The target was an HNH nuclease domain-containing protein from a Gammaproteobacteria bacterium.

Target sequence: MMTPRQQRLHAMTQQTHDSNCWIWQGQVSNSGYGRVMETQPDRSTKMVSAQTASYHAFVGAVPDGHLVRQRCGQRLCINPDHLELLAV

Starting minibinder sequence: SDKEFEFLVPLDDNITVSGMGGPDGKAYAFINNKNGKPVFPGNDPDTDEPVTKEQVQKMIDYVDSYDSPNKDEAKAMLQALLDFIDEMEAEAQS

Here is the predicted structure of the unmutated complex.
């Protein structure tokens, strides 16, 4: 059973049958990545990448010095099974 | 409150209007083609800055000039975003 946030993120995607990617349909950056608003624990809001928002909603926190990357190679995919942490 | 406001309205096969508003009264709105490039002047798809109500009104005017069967829906949702911003600001002041 998905949380309301998880449901909203999934609803903003089109799921592909062949790769099971969740292709982001919302705002797209100049670099071709999804962008979405995220409410922070202090109730402030900021724009974050759609894959980071999906990781937060489905998987957990992103440690300092890391970013979220698609292992599937699709920049617009936010399927949590296709996301990984990259140390930077 | 924990209210969030989000919408996405396609104007045609290539152009979408999207908007988002959060419980702190900040809002973001975009008119972009499906490759993410802006079609509305001054609407940087990479901005981290919230939109002002003046900018949202300019987007309404732009959408009004656009020839799309969905323009009335897009205008209504942008107006609802303005109303949401006012509601959240009023809650923060009370």
């Amino acid at each position: 059973m998905m949380t309301p946030r998880q449901q909203r993120l999934h609803a903003m995607t089109q799921q592909t049958h062949d790769s099971n990617c969740w292709i982001w349909q919302g705002q797209v950056s100049n670099s071709g990545y999804g962008r979405v608003m995220e409410t922070q624990p202090d109730r402030s809001t900021k724009m974050v990448s759609a894959q980071t928002a999906s990781y937060h909603a489905f998987v957990g926190a992103v440690p300092d010095g890391h970013l979220v990357r698609q292992r599937c190679g699709q920049r617009l995919c936010i399927n949590p099974d296709h996301l990984e942490l990259l140390a930077v | 409150s924990d209210k969030e406001f989000e919408f996405l309205v396609p104007l045609d096969d290539n152009i979408t209007v999207s908007g988002m508003g959060g419980p702190d009264g900040k809002a973001y709105a975009f008119i972009n083609n499906k490759n993410g490039k802006p079609v509305f002047p001054g609407n940087d798809p990479d901005t981290d800055e919230p939109v002002t109500k003046e900018q949202v009104q300019k987007m309404i005017d732009y959408v009004d000039s656009y020839d799309s069967p969905n323009k009335d829906e897009a205008k209504a949702m942008l107006q609802a975003l303005l109303d949401f911003i006012d509601e959240m600001e009023a809650e923060a002041q009370s």

All structures and effects described here were computed, and remain plausible but untested predictions.

The binder mutation E4K was predicted to destabilize the complex relative to the starting design, which remained the reference. E4 had formed a salt bridge with target R8, packed against M37 and hydrogen-bonded to T39, whereas lysine only grazed T39. A positive charge probably suited this arginine-bearing surface poorly.

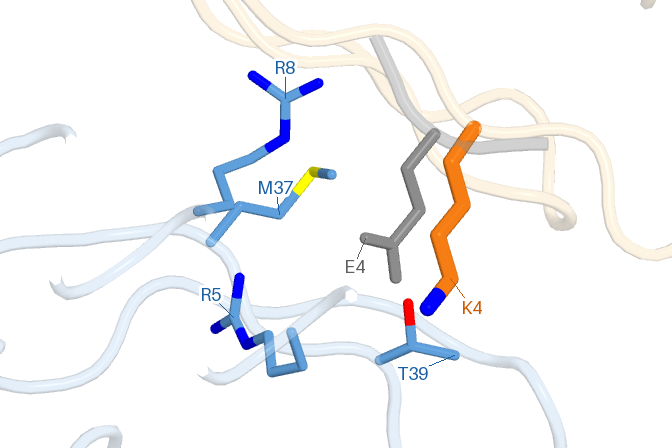
Binder mutation E4K near target R5, R8, M37 and T39, with the old side chain in gray, the new one in orange and target residues in blue. These views use one predicted model apiece and draw its polar contacts as dashes; the text counts only contacts that most of the models share.

Y28F left the predicted stability essentially unchanged and was not retained. Both rings lay against target M37 and M47 from the binder's third strand, as expected if the tyrosine hydroxyl contributed little to this packing.

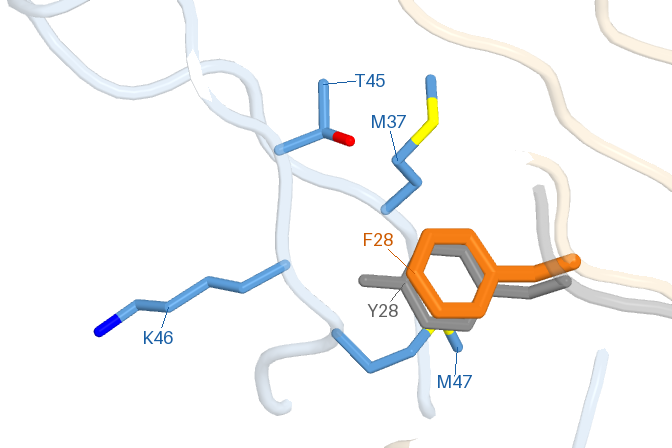
Y28F with target M37, T45, K46 and M47.

P10K was predicted to stabilize the complex and became the reference. The proline, in the first strand, had made no persistent target contact. Lysine reached just as far as target Q14 and Q25, and binder E6 gained packing against target R8. These contacts were modest, so replacing a residue poorly suited to strands may also have helped.

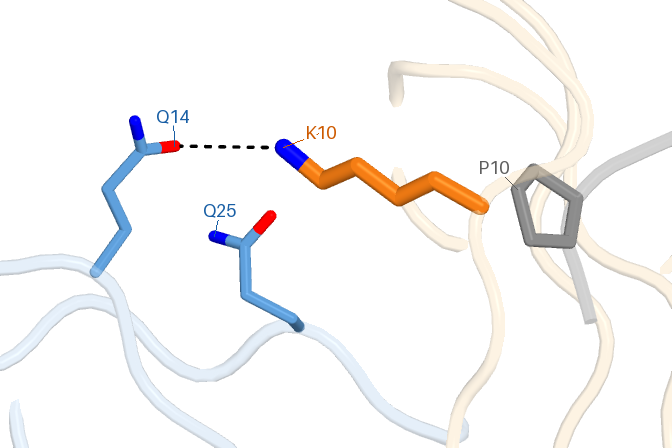
P10K with target Q14 and Q25.

Combining E6K with P38R was predicted to destabilize the complex severely, and no reliable binding mode emerged. E6, in the first strand, had formed salt bridges with target R5 and R8, while the loop residue P38 had only brushed target Q27 and V28. Repulsion between lysine and the arginines was a plausible cause, but neither mutation was tested alone.

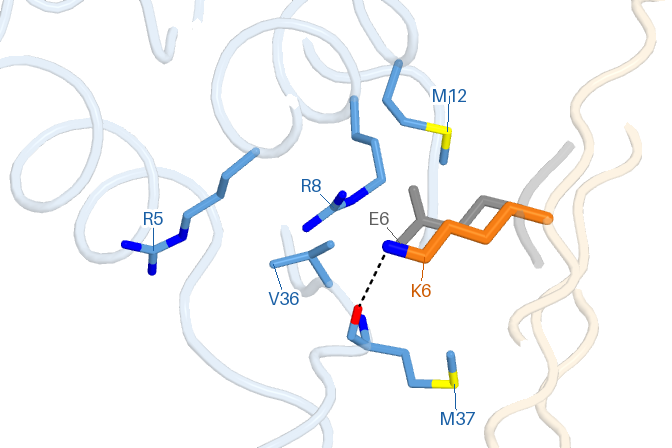
E6K with target R5, R8, M12, V36 and M37.

The variant carrying P23M and F30A was predicted to destabilize the complex. Packing at loop position 23 moved from target T39 to R43. In the third strand, alanine kept the contact with target Q27 but no longer reached M47 as phenylalanine had. The backbones of binder S1 and P45 also lost hydrogen bonds to target R43 and Q27, respectively. Either mutation could have been responsible.

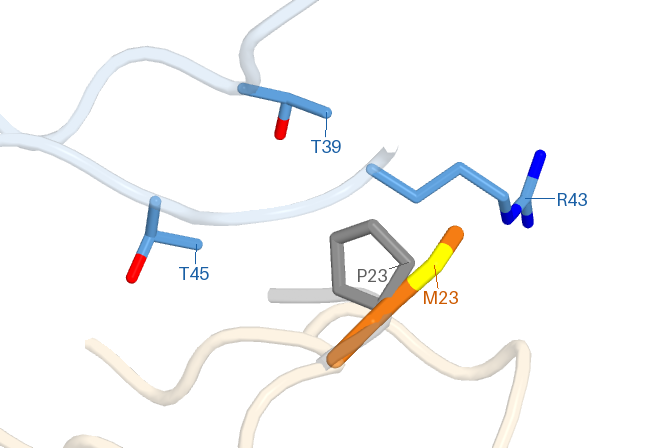
P23M with target T39, R43 and T45.

When Y28F was introduced into the reference containing K10, it was predicted to destabilize the complex. Phenylalanine stayed against target M47 but lost M37, and new packing between binder P23 and target T45 apparently did not compensate.

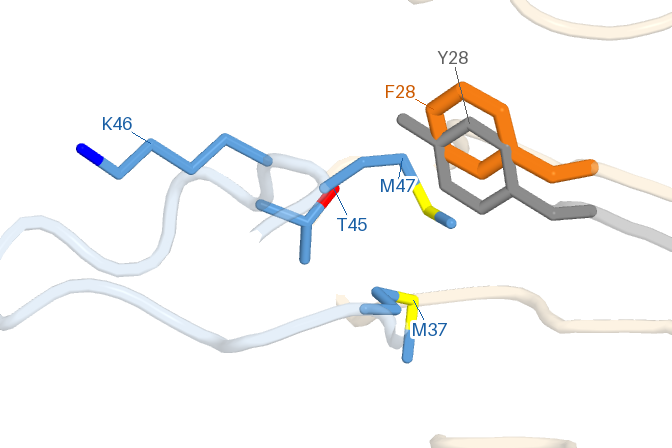
Y28F in the K10 background, with target M37, T45, K46 and M47.

Destabilization was predicted for the loop mutation T47S. Serine preserved the backbone hydrogen bond to target R35, and binder K26 gained one to the backbone of target T45. The contacts therefore did not account for the outcome.

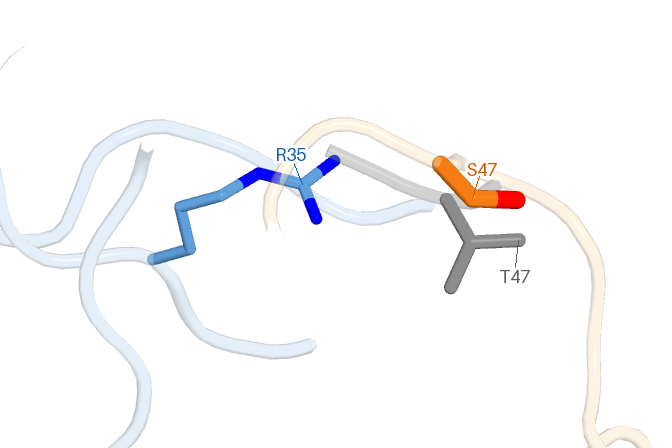
T47S with target R35.

Together, T16I and D46F were predicted to destabilize the complex. Either residue at position 16, in the second strand, scarcely met target Q25. The loop residue D46 had hydrogen-bonded to both the side chain and backbone of target N30, whereas phenylalanine could only pack there. Binder P45 and T47 also lost their backbone hydrogen bonds to target R35, although binder K10 gained a bond to target Q25. Disruption of the loop's polar network was a likely explanation, but D46F was not isolated.

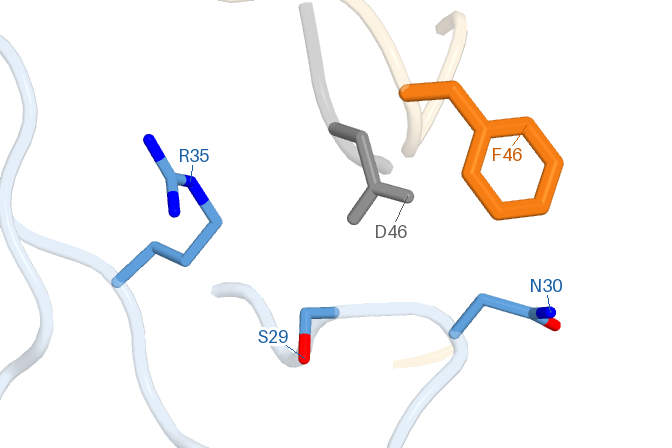
D46F with target S29, N30 and R35.

G22H was predicted to be strongly destabilizing, leaving the binder without a dependable placement on the target. This second-strand glycine had sat just within reach of target M37 and T45, where there was probably too little room for an imidazole ring.

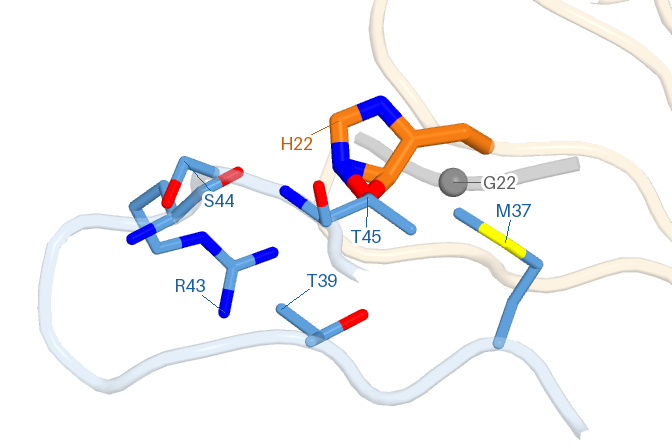
G22H with target M37, T39, R43, S44 and T45.

P45R was predicted to destabilize the complex. Arginine retained proline's backbone hydrogen bonds to target Q27 and R35 and its packing against S29 and N30, and added hydrogen bonds to the backbone of V28 and S29. The extra bonds may have been outweighed by a more flexible loop or by a positive charge near target R35.

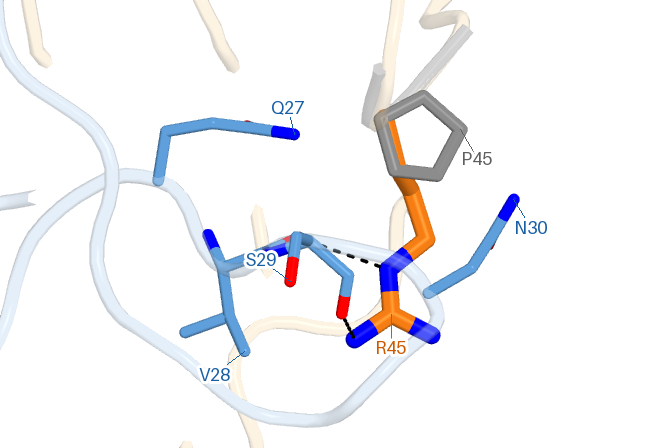
P45R with target Q27, V28, S29 and N30.

The second-strand mutation S18T was predicted to stabilize the complex and was carried forward. Serine had lightly contacted target Q27, and threonine also skimmed G26. Binder E4 gained packing against target M37 and binder N32 a hydrogen bond to target Q27, while binder E6 stopped packing against target R8. With so little direct contact, threonine's preference for strands may have mattered.

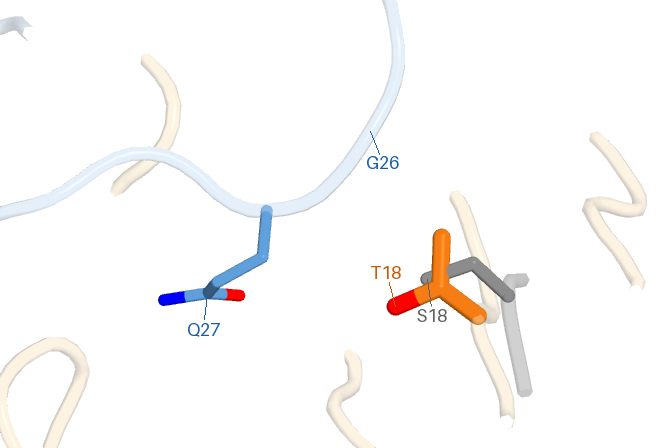
S18T with target G26 and Q27.

In the reference containing K10 and T18, Y28F was again predicted to destabilize the complex. The ring kept target M37 and M47 and added K46, but the contacts of binder E4, P23 and N32 with target M37, R43 and Q27, respectively, were lost. Although P23 and N32 packed elsewhere instead, removing the hydroxyl may have subtly shifted the interface.

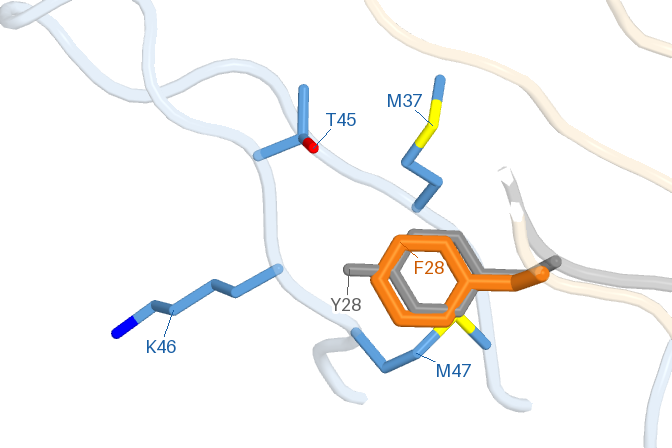
Y28F in the K10/T18 background, with target M37, T45, K46 and M47.

A less stable complex was predicted for P23N. Proline had packed against target T39 and R43, while asparagine made only glancing contacts with these and T45. Target R43 also lost its hydrogen bond to the binder S1 backbone and its salt bridge with binder D2, suggesting that proline had helped organize this edge of the interface.

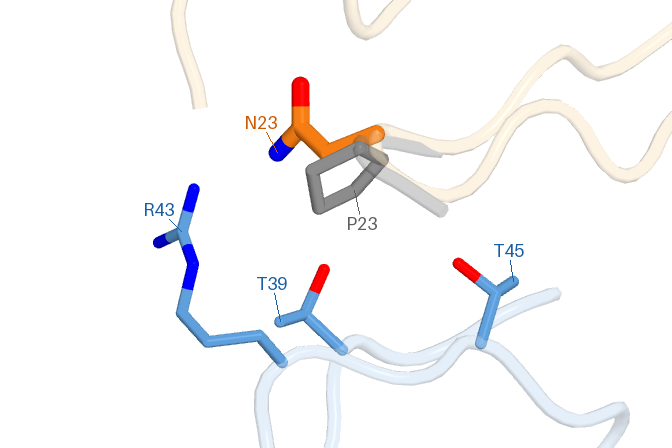
P23N with target T39, R43 and T45.

P45F was predicted to destabilize the complex. Proline's backbone hydrogen bonds to target Q27 and R35 disappeared, and phenylalanine found no lasting contact. Neighboring binder D46 lost its bond to the target N30 backbone, although new contacts formed elsewhere. Together with P45R, this suggested that proline helped maintain a favorable loop shape.

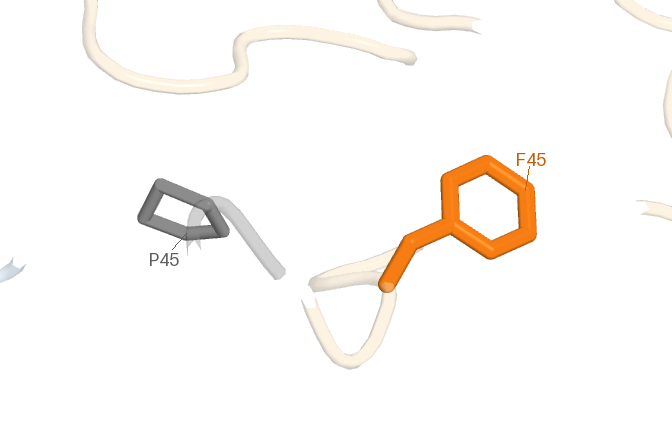
P45F, with the previous binder superimposed on the new pose and no target residue near enough to be drawn.

M20E with Y66S was predicted to be roughly neutral, and the reference was kept. M20, in the second strand, had packed against target V36, M37 and M47. Glutamate kept only M37 but hydrogen-bonded to its backbone, while loop position 66 had no persistent target contact in either form. Binder Y28 gained a hydrogen bond to target T45, and binder E6 lost its salt bridge with target R5. Gains and losses may have offset each other.

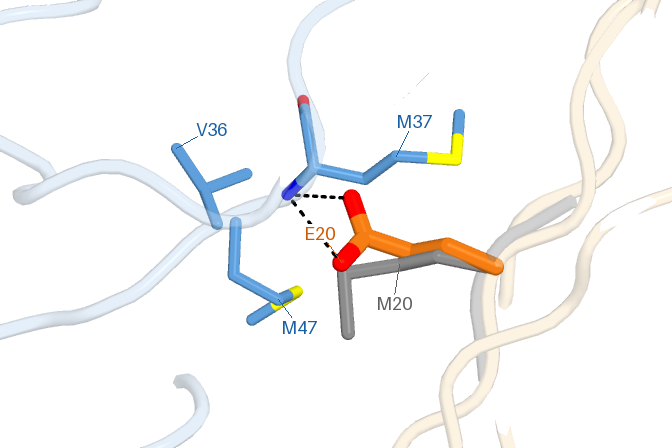
M20E with target V36, M37 and M47.

The pair E6M and F30M was predicted to stabilize the complex, and both entered the reference. Position 6 exchanged its salt bridges with target R5 and R8 for packing against R8, M12 and V36, while binder E4 picked up the bridge to R5. At position 30, methionine kept target Q27 but lost M47. Among other shifts, binder T18 gained a hydrogen bond to target Q27 and binder D2 lost its bridge to target R43. Covering the nonpolar patch while E4 paired with the arginines may have been favorable, although the two mutations were not separated.

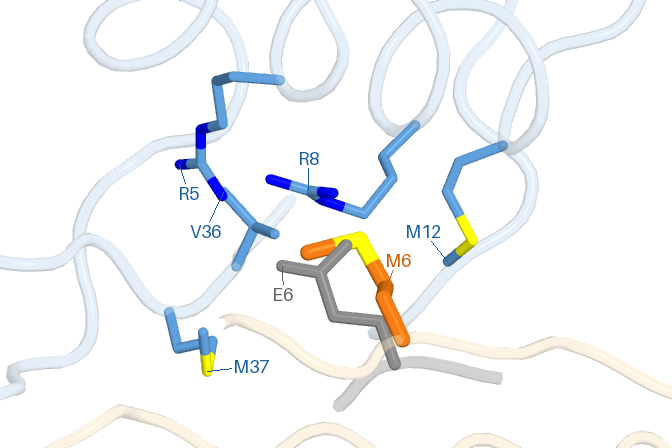
E6M with target R5, R8, M12, V36 and M37.

F7E combined with Y28F produced no appreciable change in predicted stability, and neither was adopted. First-strand position 7 remained at the fringe of target M12, and F28 packed against target M37 and M47 as tyrosine had. Binder T47 regained a backbone hydrogen bond to target R35, while binder T18 lost its bond to target Q27.

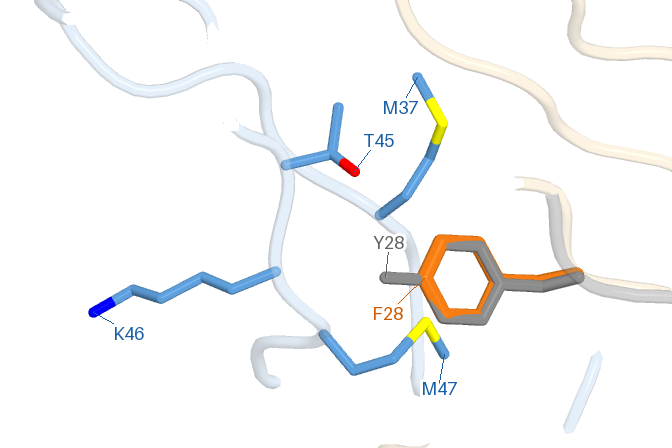
Y28F in the variant also carrying F7E, with target M37, T45, K46 and M47.

N32H and G36H were jointly predicted to stabilize the complex and gave a new reference. Neither original residue had a persistent target contact in the preceding one. H32, in the third strand, lightly touched target Q25, G26 and Q27. H36, in a loop, packed against target Q25 and V28 and hydrogen-bonded to the G26 backbone. Binder T18 lost its bond to target Q27. Histidine's ability both to pack and to hydrogen-bond probably suited this target loop, though the individual contributions were unresolved.

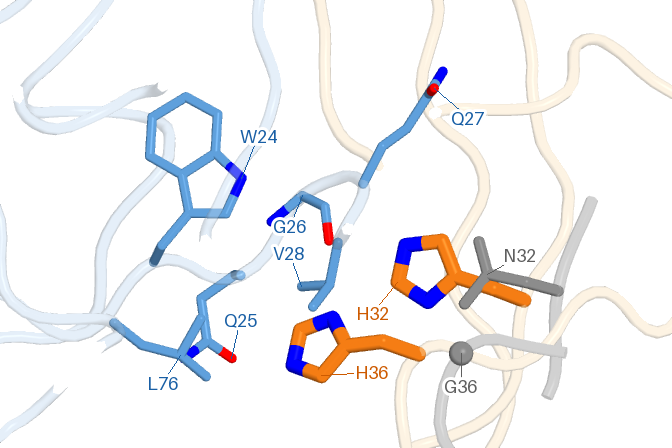
G36H and N32H with target W24, Q25, G26, Q27, V28 and L76.

P23A was predicted to have little effect on stability and was not kept. Alanine gave up proline's packing against target T39 and R43, only brushing R43 and T45. Binder K26 and Y28 gained contacts with target T45, which may have compensated.

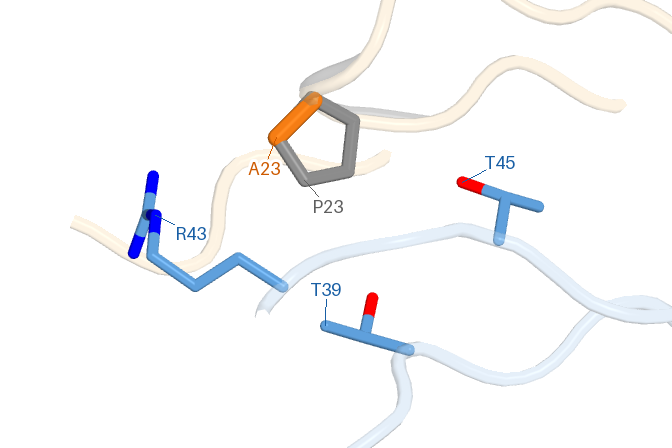
P23A with target T39, R43 and T45.

The best design carried E6M, P10K, S18T, F30M, N32H and G36H. It had a confidently modelled interface and was predicted to form a much more stable complex than the starting design.

Final sequence: SDKEFMFLVKLDDNITVTGMGGPDGKAYAMIHNKNHKPVFPGNDPDTDEPVTKEQVQKMIDYVDSYDSPNKDEAKAMLQALLDFIDEMEAEAQS

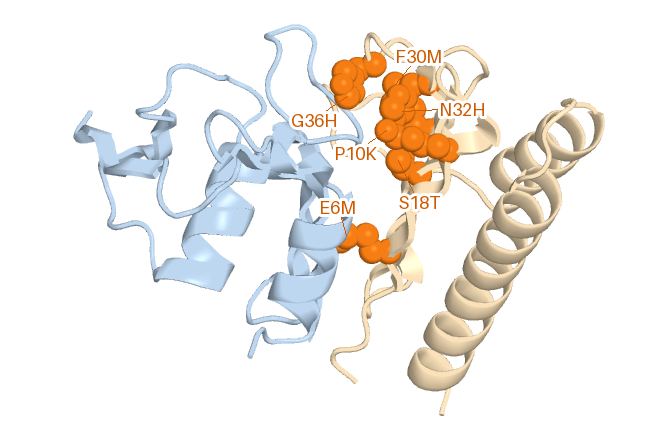
The final complex, with the target in pale blue, the binder in pale orange and side chains that differ from the start as orange spheres.

Overall, the predictions favored a nonpolar center bordered by polar contacts. Binder M6, L8, M20 and Y28 covered target M12, V36, M37 and M47, while acidic binder E4 paired with target R5 and R8. Phenylalanine never improved on Y28, although glutamate at position 20 was tolerated alongside Y66S. The target loop from Q25 to N30 was met by binder K10, M30, H36 and D46, with side chains able to pack or hydrogen-bond, and T18 was preferred to serine. Binder P45 contacted target V28 and R35, and binder D24 hydrogen-bonded to target T45. Position 23 favored proline, with alanine tolerated in the final background.

The predictions argued against positive charge near target R5 and R8, bulk at binder position 22, arginine or phenylalanine in place of binder P45, and serine in place of binder T47. Less conclusively, they also argued against removing the hydrogen-bonding side chain of binder D46.